The target was the helicase C-terminal domain from replicase polyprotein 1ab of human coronavirus HKU1. The site was a largely helical surface bordered by a loop, and the binder was an 85-residue minibinder that met it through its third and fourth helices. All structures and outcomes were computed, so statements about binding describe predicted interface quality and were never tested experimentally.

Target sequence: GNCYRCPKEIVETVSALVYDNKLKAKNDNSSLCFKVYFKGQTTHESSSAVNIQQIYLISKFLKANPVWNSAVFISPYNSQNYVAKRILGVQTQTVDSAQGSEYDYVIYSQTAETAHSINVNRFNVAITRAKKGIFCVMSNMQLFESLNFITLPLDKIQNQTLSRLHCTTN

Starting binder: DKKEAFKILERILKKIKKFKKAKEDGDEEKVEELKEKILEDLKELKKIEKDEDIKLLIAETIKSFKKSGNPGDFEDSVKLMMDKL

In silico complex, binder last:
């Protein structure tokens, strides 16, 4: 439904994935929903996973967009969240621990391309936590394409030449 | 200590540059030599570094490097280590 808690781009993504596009909303200038496809290199350890290259990419994003330093970092993997918290200094949550909570800004690190991380229902839980903005670093191409978000230029993030993203003044 | 760690990181970046060129040139012997030397430098850095967050970053970089075998993929991780010193 129409919820001030979620940006319209998130509602449109969930609508396409779950509700057969019946919830389409169109054209608004408040686009703080960004995505990038960056598979990186996943390392598996016991029952968890780390993708250090996604964490480094996010560190460069945070340098360019410091308002996002207050964002909650969400990964499906406990080890990724642990490393991100230690390295980036951000608050972290798993998909399960974030359920029922909402945050102004969310950074989603998909980390790996496994059944766990490509589950549509879990993915929807993660992205609907954001009230004002979200940045998704995606490993799975199909879910990346399902996001009705602004695609950021990977090379500009990596080279720290990304233009300042529009931030709401509200 | 911080000076020594920074020097090791600079050596790693130089070797990554040489690795990329050796790979372009098809010099497989030099490619393998540089991979081993870069790994040795990372292990040396881990031994001298005392900051637990930087040690974590080094350990994860080593794991990723061993899996991919391409140290060029980790130039950004090395630069992050330099930033955190």
């Amino acid at each position: 439904g129409n919820c001030y808690r979620c940006p319209k781009e998130i509602v449109e993504t969930v609508s396409a994935l779950v509700y057969d596009n019946k919830l389409k909303a169109k054209n608004d200038n408040s686009s703080l929903c960004f995505k990038v496809y960056f598979k990186g290199q996943t390392t598996h350890e016991s029952s968890s996973a780390v993708n250090i290259q996604q964490i480094y990419l996010i560190s460069k994003f945070l340098k360019a967009n410091p308002v996002w330093n207050s964002a909650v970092f969400i990964s499906p993997y406990n080890s990724q969240n642990y490393v991100a918290k230690r390295i980036l200094g951000v608050q972290t949550q798993t998909v399960d621990s974030a359920q029922g909570s909402e945050y102004d800004y969310v950074i989603y690190s998909q980390t790996a391309e496994t059944a766990h991380s490509i589950n549509v229902n879990r993915f929807n839980v993660a992205i609907t936590r954001a009230k004002k903005g979200i940045f998704c670093v995606m490993s799975n191409m199909q879910l990346f394409e399902s996001l009705n978000f602004i695609t950021l230029p990977l090379d500009k993030i990596q080279n720290q030449t990304l233009s300042r993203l529009h931030c709401t003044t509200n | 200590d911080k000076k020594e760690a920074f020097k090791i990181l600079e050596r790693i970046l130089k070797k990554i540059k040489k690795f990329k060129k050796a790979k372009e040139d098809g010099d497989e012997e030099k490619v393998e030599e540089l991979k081993e030397k870069i790994l040795e430098d990372l292990k040396e850095l881990k031994k001298i570094e005392k900051d637990e967050d930087i040690k974590l970053l080094i350990a994860e970089t080593i794991k990723s490097f061993k899996k991919s075998g391409n140290p060029g993929d980790f130039e950004d991780s090395v630069k992050l280590m330099m930033d955190k010193l």

In the starting model, binder helix 3 lay across target V50, I52 and V83 and formed salt bridges with target E45 and R86. Helix 4 met target Q53, Y56 and I87 and paired with target K60 and K63. Each design was made from, and compared with, the best so far, called the incumbent.

## Design 1

D73F + F74L produced a large increase in predicted affinity and became the incumbent. Binder D73 had offered a backbone hydrogen bond to target Q53, whereas F73 rested against target F38, G40, Q41 and Q53. Binder position 74 gave up its contact with Q53. Elsewhere, binder S64 gained a hydrogen bond to Q53, and binder D76 lost its salt bridge with target K60. Covering this uncharged patch with an aromatic ring probably helped, although neither substitution was tested alone.

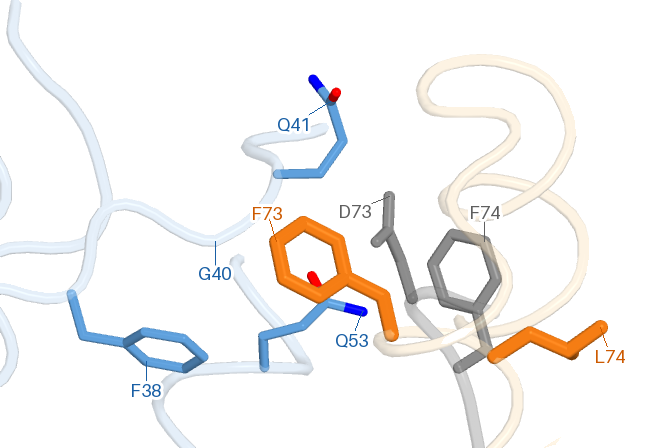
D73F + F74L beside target F38, G40, Q41 and Q53, with old side chains gray, new ones orange and target residues blue. Only one of the repeated predictions is pictured each time, with dashes for its possible hydrogen bonds; the discussion ignores those that don't recur across predictions.

## Design 2

G72Q + D83E was favored by the calculation and was carried forward. Binder position 72 had no steady target contact before or after. At binder position 83, the longer glutamate switched the salt bridge from target K63 to target K60. Its extra reach may have helped, as may replacing a flexible glycine in helix 4.

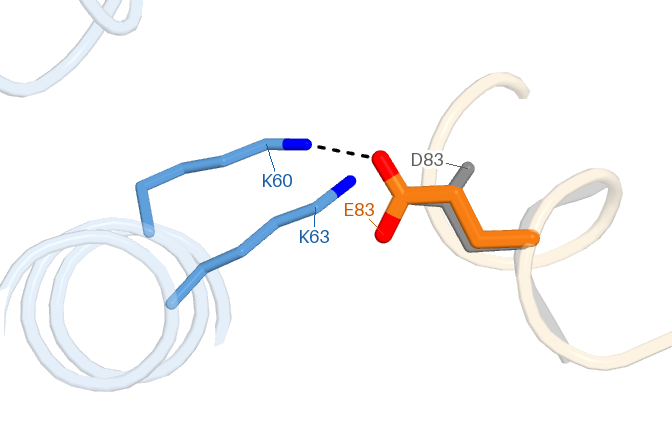
D83E with target K60 and K63.

## Design 3

E60M + L80N was much less likely to bind, by the model, and was dropped. It could not be placed reliably on the target. Binder E60 had touched target V50, I52 and V83, and binder L80 had leaned on target Y56. Methionine removed a possible repulsion from target E45, but asparagine put a small polar group against an aromatic ring, a plausible source of the loss.

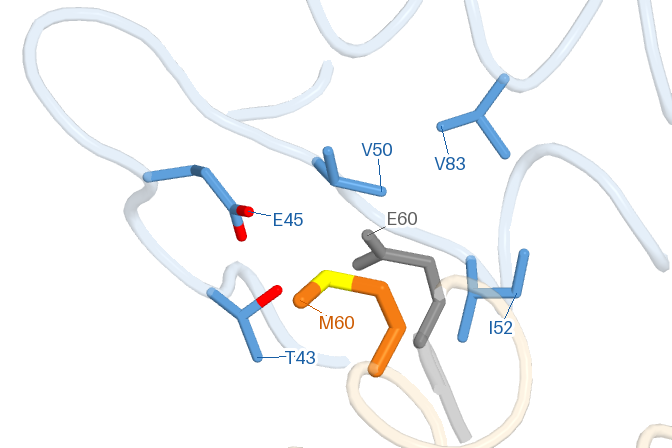
E60M near target T43, E45, V50, I52 and V83.

## Design 4

With E60Y + S64T + F65Y, predicted affinity decreased sharply, and the incumbent stood. Binder Y60 kept the glutamate's nonpolar contacts, reached target T43 and hydrogen-bonded to target E45. Binder T64 exchanged the serine's hydrogen bond to target Q53 for one to T43, while binder K63 lost its salt bridge with E45. Position 65 made no steady target contact, so any effect there was presumably indirect. These mixed changes did not clearly explain the decrease.

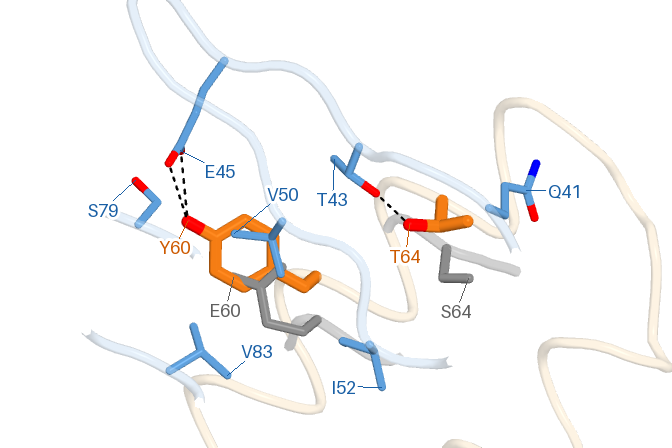
E60Y and S64T with target Q41, T43, E45, V50, I52, S79 and V83.

## Design 5

The calculation strongly disfavored E83D + K84Q, which was set aside. Binder D83 returned to target K63 from K60. Binder Q84 still touched target I87 but lacked the lysine's hydrogen bond to its backbone, and binder S64 lost its bond to target Q53. The shorter side chains may have anchored the end of helix 4 less well.

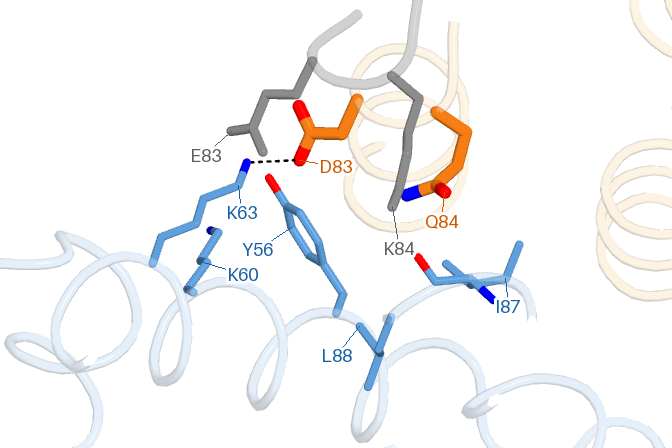
E83D + K84Q with target Y56, K60, K63, I87 and L88.

## Design 6

K67E + K79N left predicted affinity about the same and was not adopted. Binder position 67 touched target Q41 with either charge, and binder position 79 only grazed target Y56 with either side chain. Neither lysine had formed a salt bridge with the target in the incumbent, which may explain the tolerance.

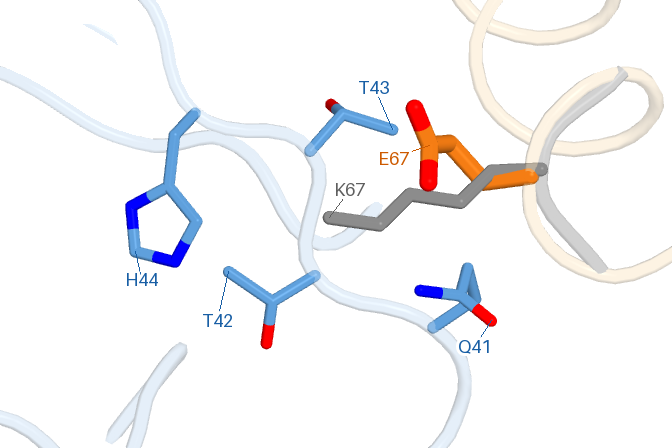
K67E beside target Q41, T42, T43 and H44.

## Design 7

L56E + S64D + E83R was expected to be a far weaker binder and was discarded. No dependable pose emerged. Binder L56 had nestled against target Y82, V83 and R86, binder S64 had hydrogen-bonded to target Q53, and binder E83 had paired with target K60. Placing a charge in a largely nonpolar contact and facing target lysines with arginine were both plausible penalties.

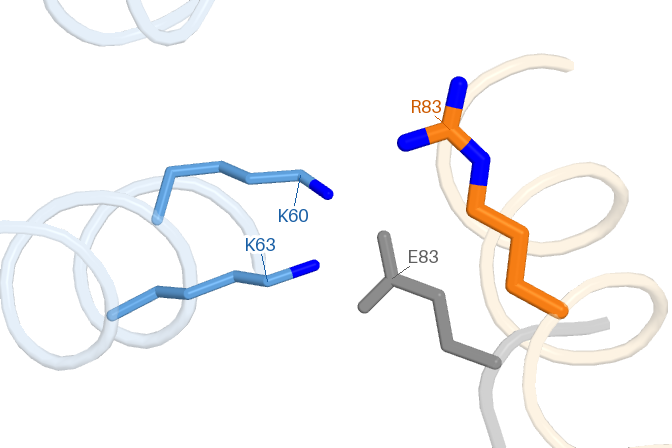
E83R near target K60 and K63, with the variant laid onto the earlier design's pose.

## Design 8

Predicted affinity increased with S64T + V78T + L80F, the next incumbent. Binder L80 had touched only target Y56, whereas F80 spanned target I52, I55, Y56, S59 and I87. Binder T64 traded the hydrogen bond to target Q53 for contact with target Q41, and binder D76 now bonded to Q53. Binder E60 no longer sat close to the like charge of target E45, and position 78 had no steady target contact. Better filling of a hydrophobic pocket by F80 was the likeliest explanation, though it was not isolated.

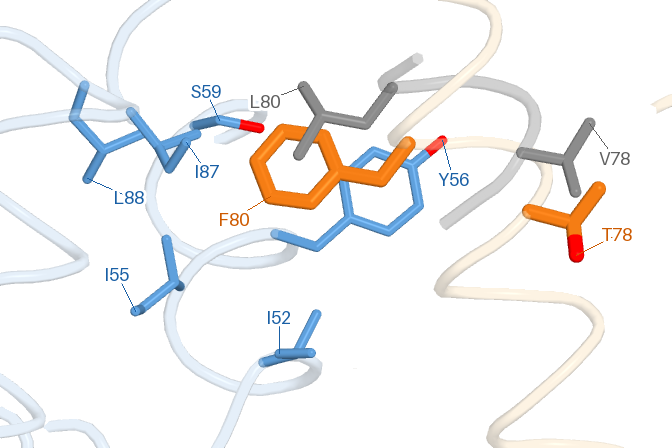
L80F and V78T with target I52, I55, Y56, S59, I87 and L88.

## Design 9

D76E + F80L caused a large decrease in predicted affinity and was not kept. Binder E76 preserved the aspartate's contacts with target Q53 and Y56, including the hydrogen bond to Q53. Binder L80 retained target Y56 and I87 but no longer reached I52, I55 or S59, suggesting that leucine underfilled the pocket.

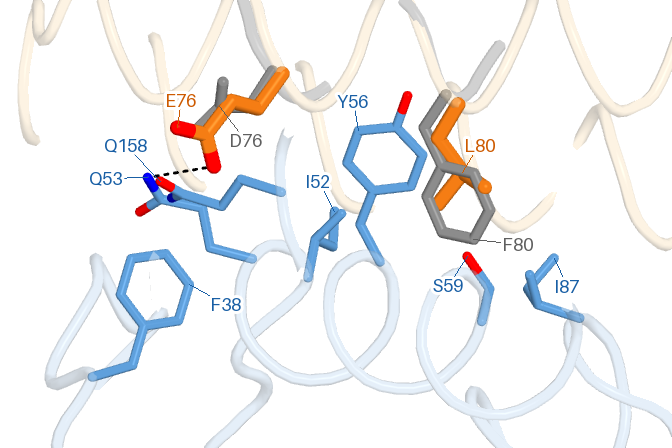
D76E + F80L with target F38, I52, Q53, Y56, S59, I87 and Q158.

## Design 10

By the model, E60Y + L74A + K79N was about as likely to bind as the incumbent, which remained. Binder Y60 added target T43, E45 and V83 to the glutamate's contacts with V50 and I52, and hydrogen-bonded to E45. Binder position 74 stayed off the interface, and N79 kept the lysine's contact with target Y56. Binder F73 lost contact with I52 and binder T64 with target Q41, perhaps offsetting the additions.

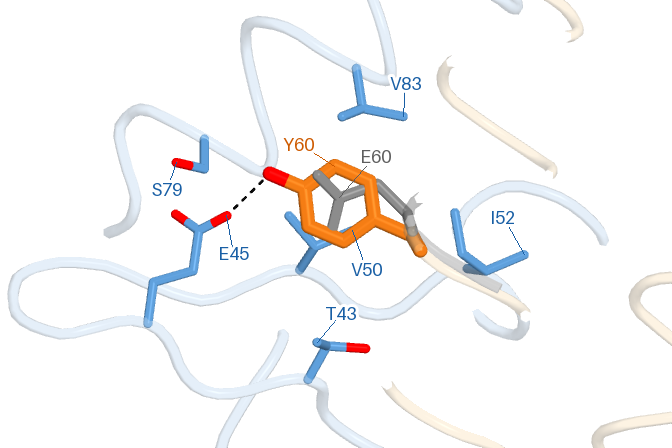
E60Y with target T43, E45, V50, I52, S79 and V83.

## Design 11

E60Y + M81I was neither favored nor disfavored by the calculation, and the incumbent was retained. Binder Y60 again bonded to target E45 and covered target V50, I52 and V83, while binder position 81 made no steady target contact. Tyrosine thus appeared tolerated without net benefit. Since S64T had also been accepted, F65Y became a suspect in design 4, although the background differed.

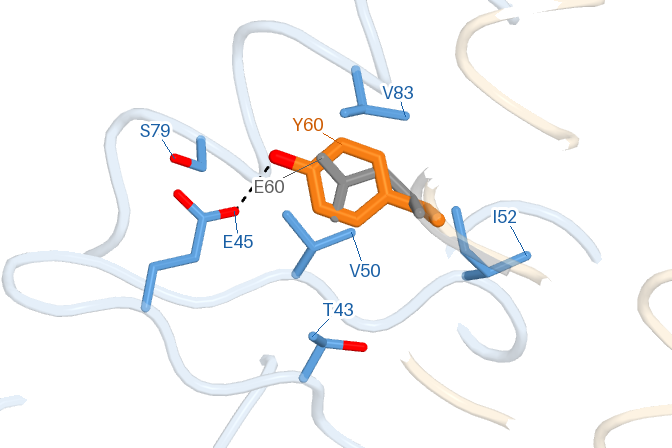
E60Y among target T43, E45, V50, I52, S79 and V83.

## Design 12

F73G + D76P was strongly disfavored by the calculation and was abandoned. Binder F73 had covered target Q41, I52 and Q53, and binder D76 had engaged target Q53 and Y56. The binder adopted a different pose, with the G73 backbone bonded to target N148 and P76 against target E9 and N148. Besides removing the original side chains, glycine and proline probably destabilized the start of helix 4.

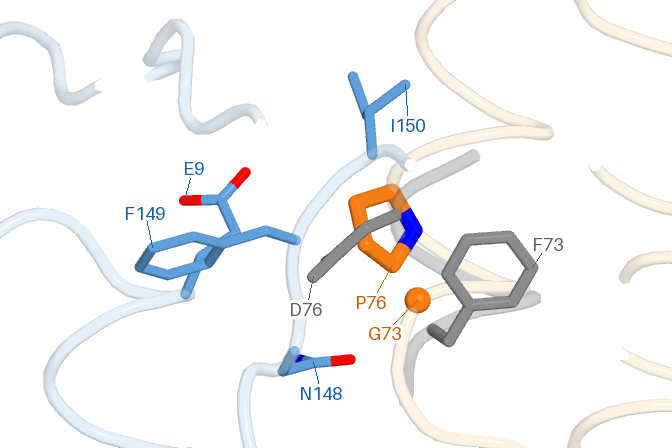
F73G + D76P near target E9, N148, F149 and I150, with the old binder laid onto the new pose.

## Design 13

K67Y + F80M was expected to be a much weaker binder and was passed over. Binder K67 had only brushed the target loop from T43 to E45, and Y67 found no steady partner. Binder M80 kept target I55, Y56 and I87 but lost I52 and S59. Like leucine, methionine seemed a poor substitute for the broad, rigid ring.

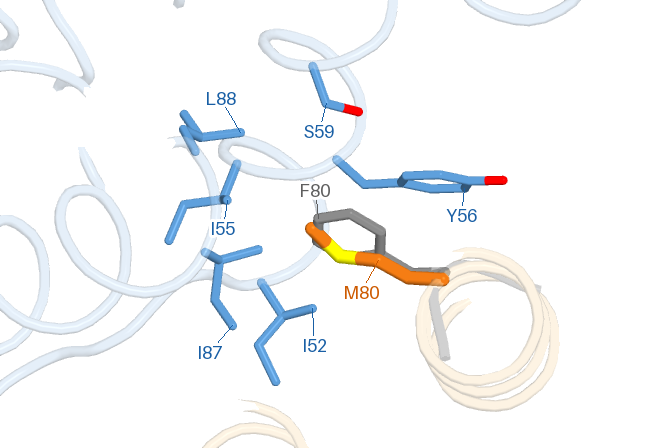
F80M with target I52, I55, Y56, S59, I87 and L88.

## Design 14

For E52W + E60D, predicted affinity decreased greatly, and the incumbent held. The model settled on no reliable pose. Binder E52 had lain at the edge of target R86, and binder E60 against target V50 and I52. Aspartate may have been too short to cover that nonpolar surface, or tryptophan too bulky at the rim.

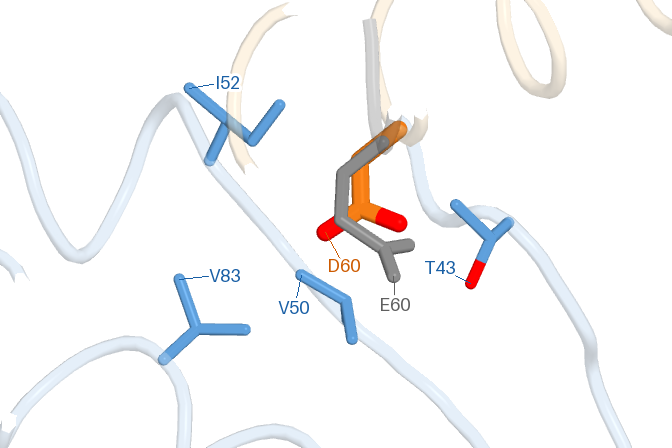
E60D near target T43, V50, I52 and V83, with the variant laid onto the earlier design's pose.

## Design 15

The model rated F80S + E83K far less likely to bind, and it went no further. Its placement was uncertain. Serine removed the ring that had filled the pocket beside target Y56. In this incumbent, binder E83 had hydrogen-bonded to Y56 and paired with target K63, so lysine would be expected to turn an attraction into a repulsion. Either change could have sufficed.

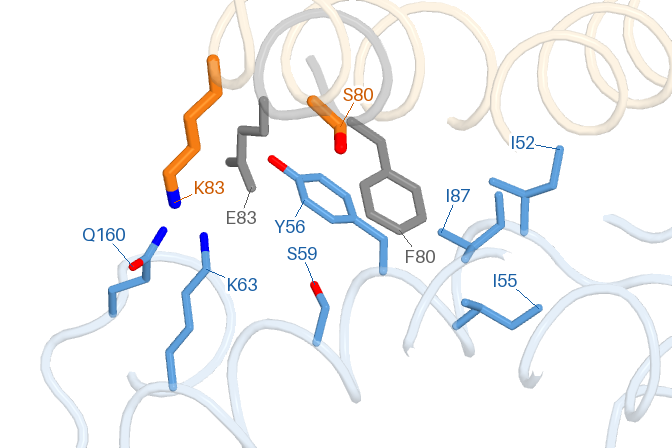
F80S + E83K near target I52, I55, Y56, S59, K63, I87 and Q160, with the variant laid onto the earlier design's pose.

## Design 16

E60A + K63F markedly decreased predicted affinity and was rejected. The binder shifted to another pose: A60 touched target I87 instead of V50 and I52, and binder position 63 moved from target T43 to Y82, V83 and R86. Alanine may have loosened the original contact while phenylalanine sought a more hydrophobic surface.

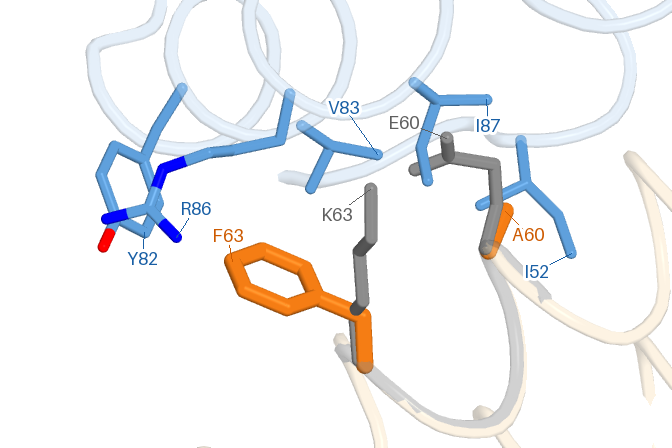
E60A + K63F near target I52, Y82, V83, R86 and I87, with the old binder laid onto the new pose.

## Design 17

L56V + K79V was heavily disfavored by the calculation, leaving the incumbent in place. Binder V56 kept target Y82 but lost V83 and R86, and binder V79 made only glancing contact with target Y56, where the lysine had rested. Binder F80 also lost target I52, and binder D76 fitted less closely against target Q53. Valine's short reach and low helix propensity may both have contributed.

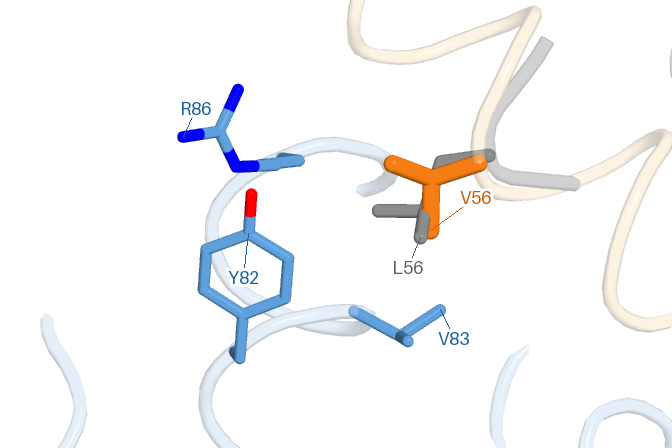
L56V with target Y82, V83 and R86.

## The best design and the target's preferences

Design 8 was the best overall, with a confidently modelled interface and far higher predicted affinity than the start. It carried S64T + G72Q + D73F + F74L + V78T + L80F + D83E.

Final binder: DKKEAFKILERILKKIKKFKKAKEDGDEEKVEELKEKILEDLKELKKIEKDEDIKLLIAETIKTFKKSGNPQFLEDSTKFMMEKL

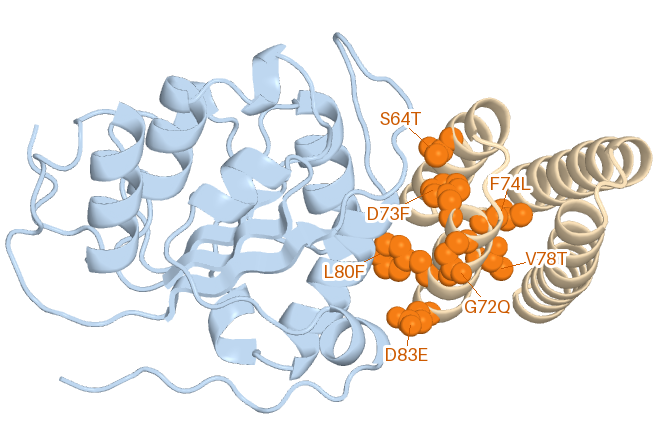
The final complex, with the target pale blue, the binder pale orange and side chains that differ from the start as orange spheres.

Because substitutions always came in groups, individual preferences were inferred. The predictions favored three hydrophobic anchors on the binder: phenylalanine at 80 in the pocket of target I52, I55, Y56, S59 and I87; phenylalanine at 73 over target Q41, I52 and Q53; and leucine at 56 against target Y82, V83 and R86. Around them, the preferred binder had glutamate at 83 facing target K60 or K63, aspartate at 76 bonded to target Q53, and lysine at 84 reaching the backbone of target I87. Binder D53, never varied, paired with target R86. Binder position 60 accepted glutamate or tyrosine over target V50 and I52, while positions 67, 74, 79 and 81 tolerated some changes.

The predictions disfavored designs with smaller or polar anchors, a positive charge at binder position 83, a short side chain at 60, or glycine and proline together at the start of helix 4.